The target is a hemerythrin-like domain-containing protein from Chlamydiia.

Target sequence: MLYDIRFEKAMEMLNTQLQQMKSELAEVEELTLKGDKRKMMNRMQRIYQQLEEMVERYSKSHEHDDFNSVCRMMEVLQPSFVLNYNEICYDRGLELLNKTLDEMAEELEELELMGLTGVKEEKLKLMEEIYEDLFSEVDNYAHSHDHEDFERALQKIEQQKPEFTLTYRSLRS

Starting minibinder sequence: SSETERQLREALAEYERALEEAKERLERHIREVREEGGDEGRAEQIIEDFEESHKIWVKEIPERYEAKRGRILWEARRQ

Structure prediction before any mutation:
Amino acid sequence: MLYDIRFEKAMEMLNTQLQQMKSELAEVEELTLKGDKRKMMNRMQRIYQQLEEMVERYSKSHEHDDFNSVCRMMEVLQPSFVLNYNEICYDRGLELLNKTLDEMAEELEELELMGLTGVKEEKLKLMEEIYEDLFSEVDNYAHSHDHEDFERALQKIEQQKPEFTLTYRSLRS
Amino acid sequence: SSETERQLREALAEYERALEEAKERLERHIREVREEGGDEGRAEQIIEDFEESHKIWVKEIPERYEAKRGRILWEARRQ
Repeated sequence: MLYDIRFEKAMEMLNTQLQQMKSELAEVEELTLKGDKRKMMNRMQRIYQQLEEMVERYSKSHEHDDFNSVCRMMEVLQPSFVLNYNEICYDRGLELLNKTLDEMAEELEELELMGLTGVKEEKLKLMEEIYEDLFSEVDNYAHSHDHEDFERALQKIEQQKPEFTLTYRSLRS
Repeated sequence: SSETERQLREALAEYERALEEAKERLERHIREVREEGGDEGRAEQIIEDFEESHKIWVKEIPERYEAKRGRILWEARRQ
């Protein structure tokens, strides 16, 4: 019983890490990648294959040395896997976020030329605050290259852009 | 200000530490892969992948430092 629990928990931990990597790999494999980005995907594929084979070896051997080897190689290889993943996602992610910001900036510029006053001017200032907040999130991603920062920026856009768009239409009309 | 100067010094120290750690990590990992044994062709491919990933990281470290430095200076002007 005790030996079975230790092995079972070890396999659960290893498989959870592999599943996360497999999910990220599957995401990039759906893209049509060329040049340097395709090389980065191929590195992710090789890293995953290596770790998968080591986990399979441990699953059959139950040897402590095999477990230590796969844990050591995960620690060594996982940062490289993530780095390549982040770089593959970066250009497209930044382009998507900047396209959204450019559209919002054009709408703000249009409204600013209208010379709004009173309550309408206050609503325009709220739209400007939303834009500045989103711009800050996208700028953070632009410098970090971290995919988690892309996810945060995208989520914040999804949360705040609907109000921005409704207000734009109200002031335009 | 003395706080801004402290933050700039810390950012520079972090950058220099990150570069040194990247070099040490690459060398250690290459050694570990060779000591693992097994197929020599696969080991060389893994080492090549380490070296290419290292080039990406070494390019990003100075970019992150410049961004952090810029944010520190920008905040100092606002306050």

All structures and binding effects described here are computed, not measured.

The first variant combines Q45N and R64L in the binder's second helix. Gln45 rests against target Arg46, while Arg64 hydrogen-bonds to the backbone of target Ser144 and forms a salt bridge with Asp146. With these edits, the binder is expected to bind less tightly, and no reliable binding arrangement emerges. The shorter side chains may miss their partners, though neither edit can be singled out. The starting design remains the parent sequence.

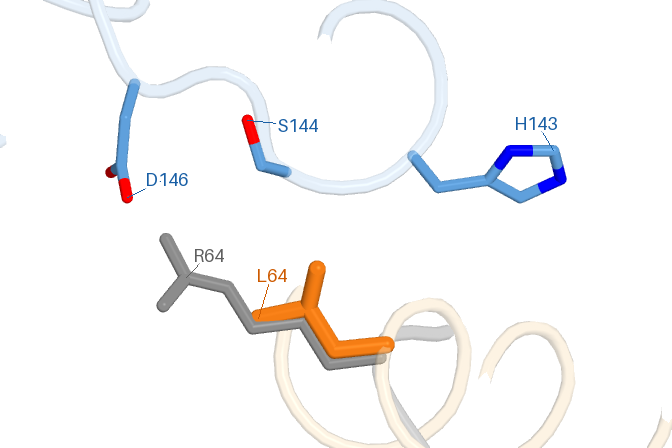
R64L in the parent's pose near target His143, Ser144 and Asp146, with the old side chain gray, the new one orange and target residues blue. Only one of the repeated predictions is pictured each time, with dashes for its possible hydrogen bonds; a bond that most other predictions lack is treated as absent in the text.

The next variant carries I56W and E60L. Binder Ile56 touches target Leu83 and Glu87, and binder Glu60 lies against target His145, close to the like-charged Glu87. The complex is predicted to form less readily, and its geometry is uncertain. Tryptophan may be too bulky here, outweighing any relief of charge repulsion.

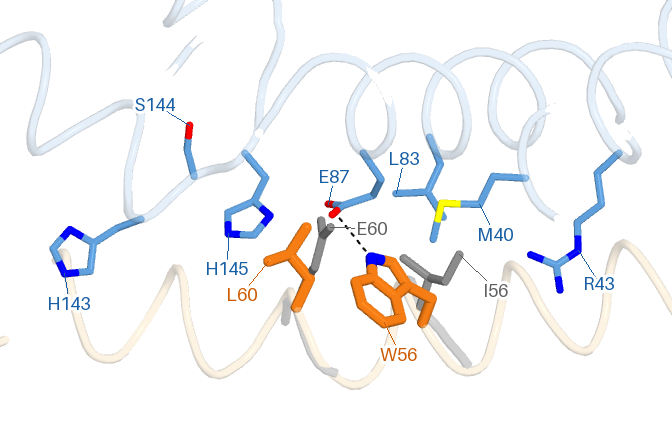
I56W and E60L near target Leu83, Glu87 and His145.

Q45E and E52S alter binder Gln45, which touches target Arg46, and binder Glu52, which forms a salt bridge with target Arg43. The sequence containing both is predicted to bind more loosely, with no well-defined placement. Losing the reach and charge of Glu52 may contribute, but the edits are not separated.

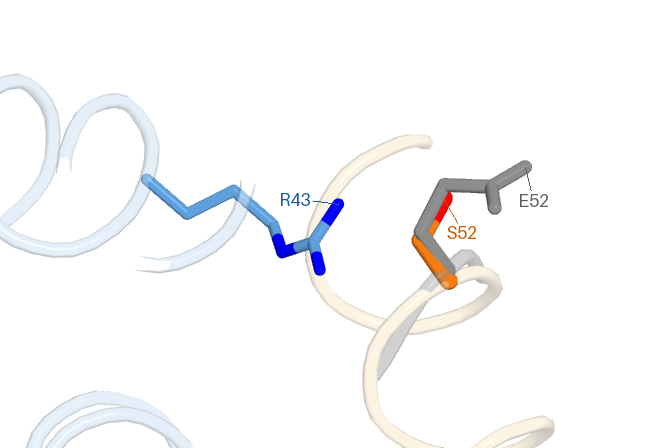
E52S beside target Arg43.

G37I changes a binder loop residue with no lasting target contact, and the accompanying E60V replaces the glutamate near target His145 and Glu87. The binder bearing both is expected to stick far better than the parent sequence. Ile37 now lies against target Gln50 and Met73, and Val60 still touches His145. In the binder's first helix, Glu32 gains contact with target Val76, and Glu36 with target Ser69 and Arg72. Added nonpolar packing and reduced repulsion may both help. This variant becomes the parent sequence.

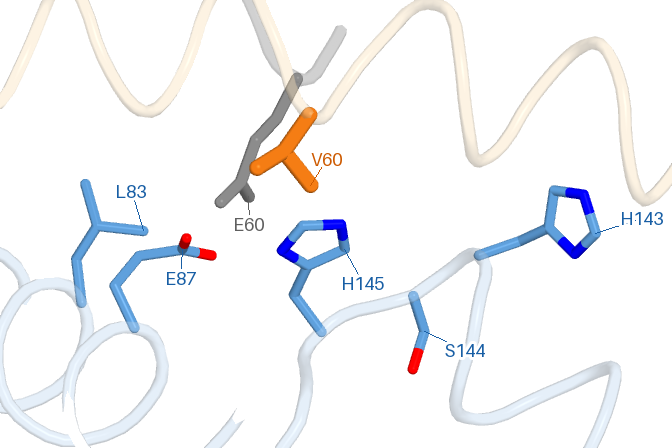
E60V near target Glu87 and His145.

S53A removes the hydroxyl through which binder Ser53, in the second helix, hydrogen-bonds to target Ser80 and Asn84. With this edit, the binder is expected to bind far less tightly. It sits differently, with Ala53 only grazing target Met13, Phe67 and Cys71, which suggests that the hydroxyl helps align the helices.

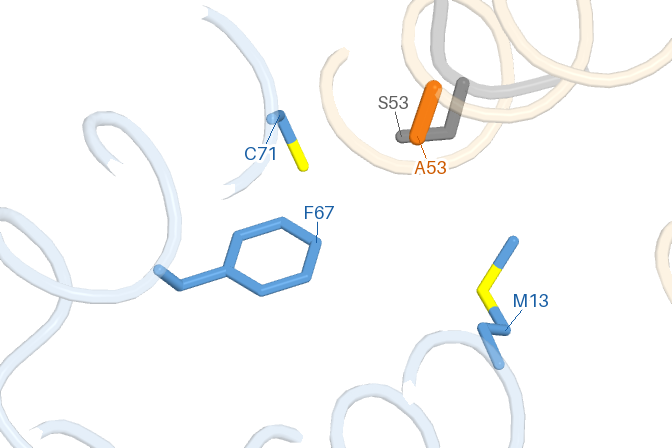
S53A near target Met13, Phe67 and Cys71, with the parent laid onto the new pose.

V60R replaces the binder valine that touches target His145. The complex is predicted to form about as readily as before. Arg60 forms a salt bridge with target Glu87 and a hydrogen bond to His145, while binder Glu63 loses its own bond to that histidine. The gains and the loss may cancel, and valine is retained.

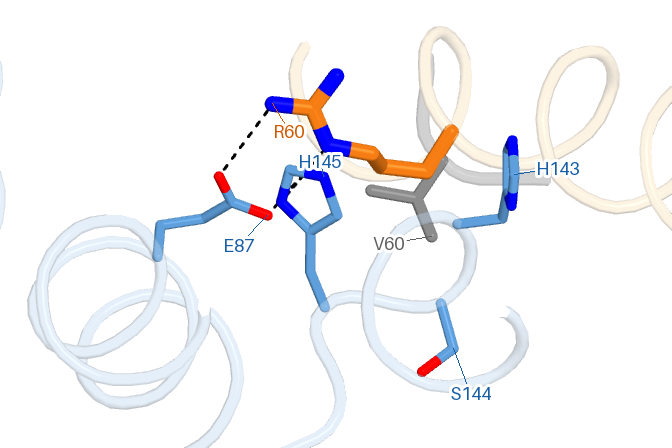
V60R near target Glu87 and His145.

R42E reverses the charge of binder Arg42, a second-helix residue that hydrogen-bonds to target Gln50 and pairs with target Glu53. The resulting sequence is predicted to bind much more loosely and cannot be placed reliably. Attraction to Glu53 has probably become repulsion.

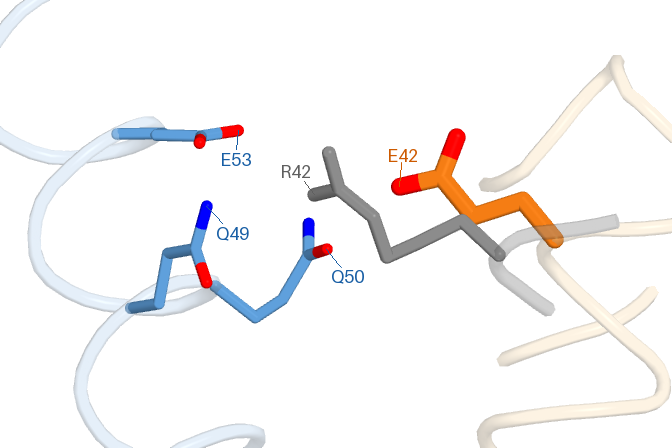
R42E in the parent's pose near target Gln49, Gln50 and Glu53.

E35A trims binder Glu35, a first-helix residue that forms a salt bridge with target Arg72. The binder bearing it is expected to stick about as well as the parent sequence. Ala35 has no lasting contact, and binder Glu32 and Glu36 no longer press against Arg72. The bridge appears dispensable, perhaps because water competes for surface charges. The edit is not carried forward.

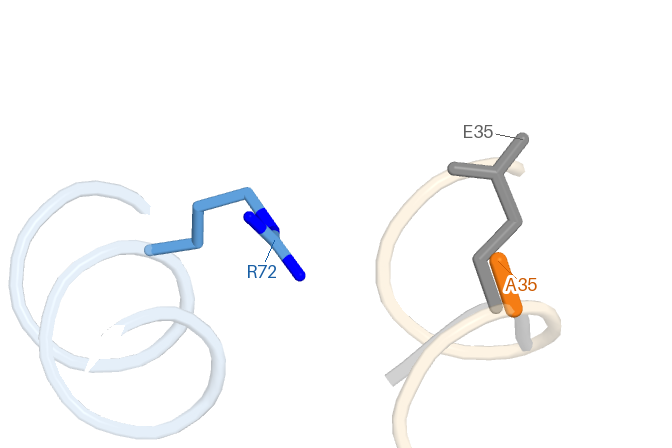
E35A beside target Arg72.

Q45K and R71V replace binder Gln45, which touches target Arg46, and binder Arg71, which hydrogen-bonds to target Asn140 from late in the second helix. With these edits, binding is expected to be far weaker. The binder shifts: Lys45 has no steady partner, Val71 meets target Cys89, and binder Ser53 and Ile56 lose their respective interactions with target Ser80 and Leu83. Repulsion between Lys45 and Arg46 could contribute, as could the loss of Arg71.

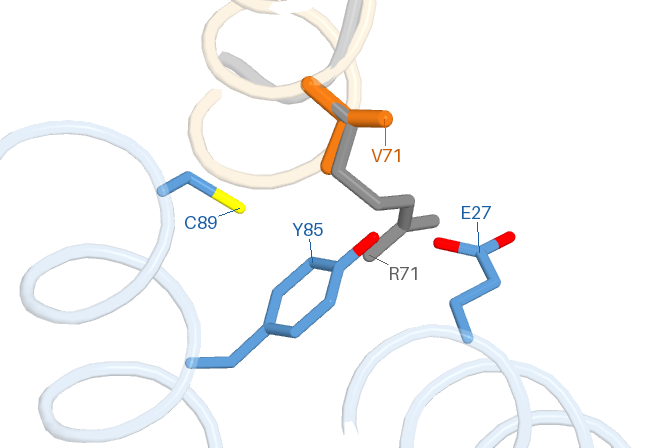
R71V near target Glu27, Tyr85 and Cys89, with the parent laid onto the new pose.

R71L changes only the binder arginine that bonds to target Asn140. The complex is predicted to form much less readily, with no dependable geometry. Arginine's length or charge thus seems important here, although the contacts alone do not explain so large an effect.

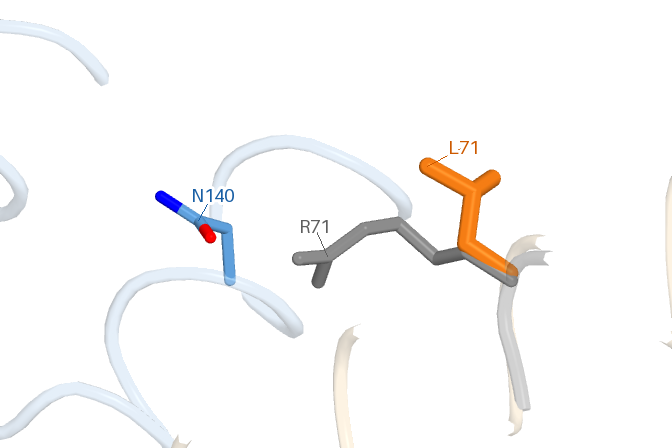
R71L in the parent's pose beside target Asn140.

E36Y and A67L affect opposite ends of the interface. Binder Glu36 hydrogen-bonds to target Ser69, pairs with Arg72 and touches Met73, while binder Ala67 touches target His143. The sequence containing both edits is predicted to bind with roughly unchanged tightness. Tyr36 and Leu67 keep the same neighbors, and binder Glu32 and Glu52 gain salt bridges to target Arg72 and Arg43, respectively. These may offset the lost bonds of Glu36 and the approach of binder Arg28 to the like-charged Arg72. The parent sequence is kept.

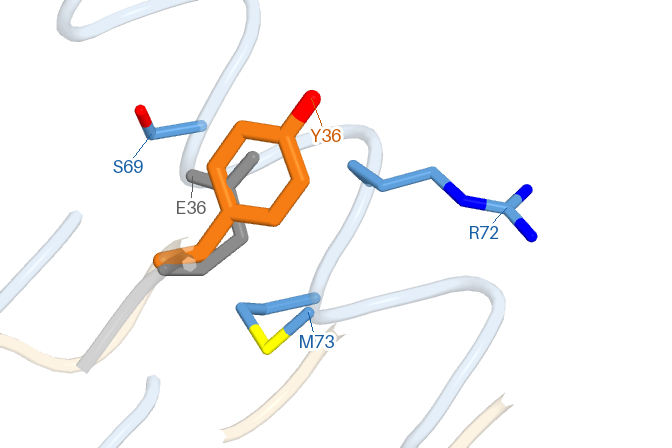
E36Y near target Ser69, Arg72 and Met73.

I56L and R64T alter binder Ile56, now nestled among target Met40, Leu83 and Glu87, and binder Arg64, bonded to the backbone of target Ser144. This binder is expected to stick less well than the parent sequence. Leu56 exchanges Leu83 for target Asn84, and Thr64 bonds instead to the backbone of target His143. Lost packing against either Leu83 or Ser144 could be responsible.

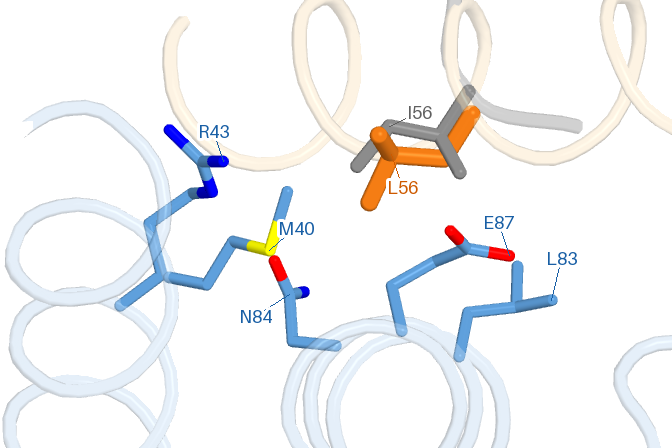
I56L near target Met40, Leu83, Asn84 and Glu87.

E52D shortens the binder glutamate lying along target Arg43, while I56Y enlarges the side chain among target Met40, Leu83 and Glu87. With this pair, the binder is expected to bind less tightly. Asp52 scarcely reaches Arg43, Tyr56 retains only Met40, and the binder slides, trading contacts elsewhere. Insufficient reach at 52 and excess bulk at 56 are both plausible causes.

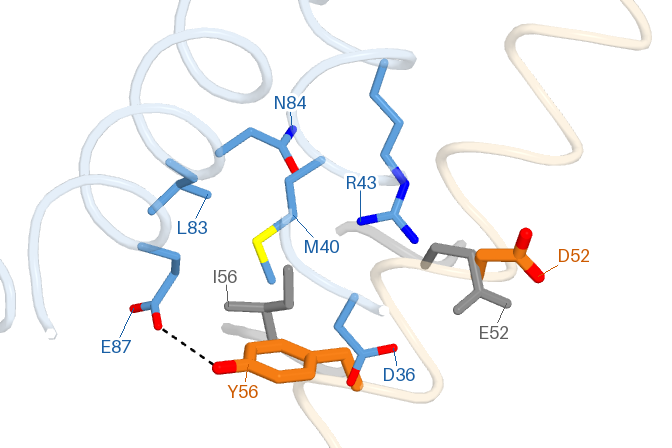
I56Y and E52D near target Met40, Arg43, Leu83 and Glu87.

Another variant pairs I46E with R64T. Binder Ile46 lightly brushes target Arg46 and Leu77, and binder Arg64 contacts target Ser144. The complex is predicted to form far less readily, and no clear arrangement is found. A charge beside nonpolar Leu77 may be costly, but the effect of Thr64 cannot be separated from it.

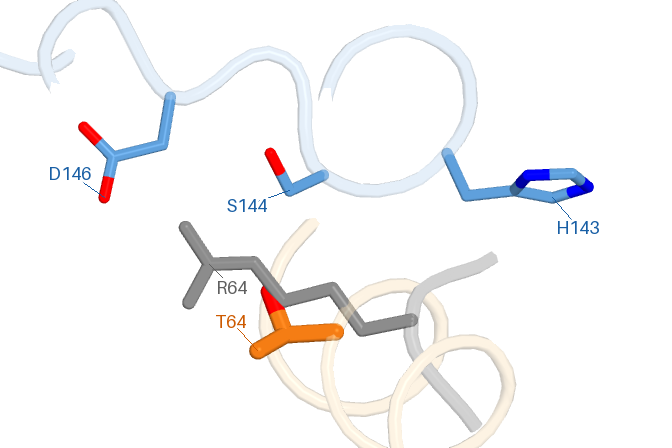
R64T near target His143, Ser144 and Asp146.

F50L replaces binder Phe50, whose ring extends from the second helix onto target Val76, Leu77 and Ser80. The sequence containing it is predicted to bind far more tightly. Leu50 touches only Leu77, and binder Ser53 now packs against Ser80 instead of hydrogen-bonding to it. Binder Arg71 also loses its bond to target Asn140, so that bond appears nonessential. The smaller leucine may let the helices settle together more snugly. This variant becomes the parent sequence.

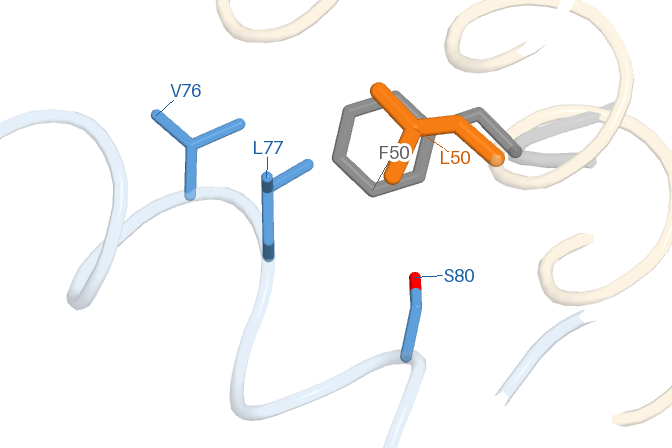
F50L near target Val76, Leu77 and Ser80.

R64M replaces the binder arginine that lies against target Ser144 and bonds to its backbone. The binder bearing methionine is expected to stick about as well as the parent sequence. Met64 preserves the packing without the hydrogen bond, and binder Ile56 loses contact with target Met40. Length may therefore matter more than charge at 64. Arginine is retained.

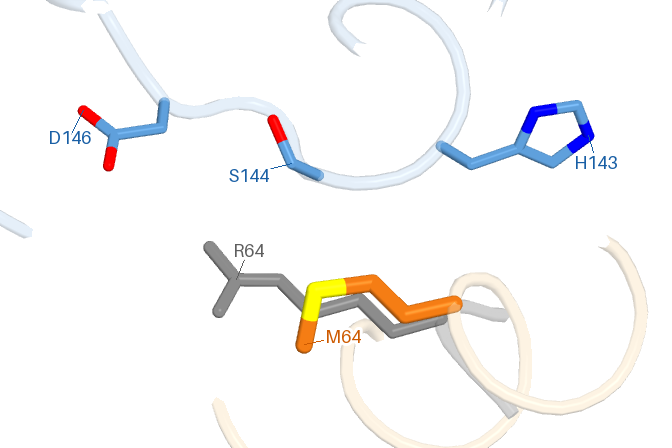
R64M near target His143, Ser144 and Asp146.

The best design in the series carries G37I, F50L and E60V. It has a confidently modelled interface and is predicted to bind far better than the starting design.

Final sequence: SSETERQLREALAEYERALEEAKERLERHIREVREEIGDEGRAEQIIEDLEESHKIWVKVIPERYEAKRGRILWEARRQ

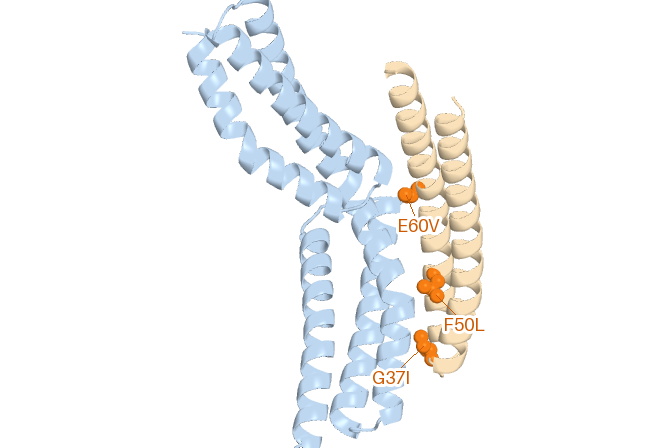
The final complex, with the target pale blue, the binder pale orange and the side chains changed by G37I, F50L and E60V as orange spheres.

Against this target, the predictions favor a binder with moderately sized nonpolar side chains at the center of its interface: leucine rather than phenylalanine at 50, facing target Leu77, and probably isoleucine at 46 and 56, facing target Leu77 and Leu83, although those two were edited only alongside others. They also favor serine at 53, bonded to target Asn84, arginine at 42, paired with target Glu53, and arginine at 71, for less evident reasons.

Isoleucine at binder position 37, against target Met73, is favored together with removal of the acid at 60, where valine and arginine serve similarly. A long side chain appears to suit binder position 64, while 35, 36 and 67 tolerate the changes tried. The predictions argue against acidic residues facing target Glu53 and, less certainly, Glu87 or Leu77. They also disfavor losing the hydroxyl at binder position 53 and, on the evidence of paired edits, placing large aromatic rings at 56 or replacing Gln45.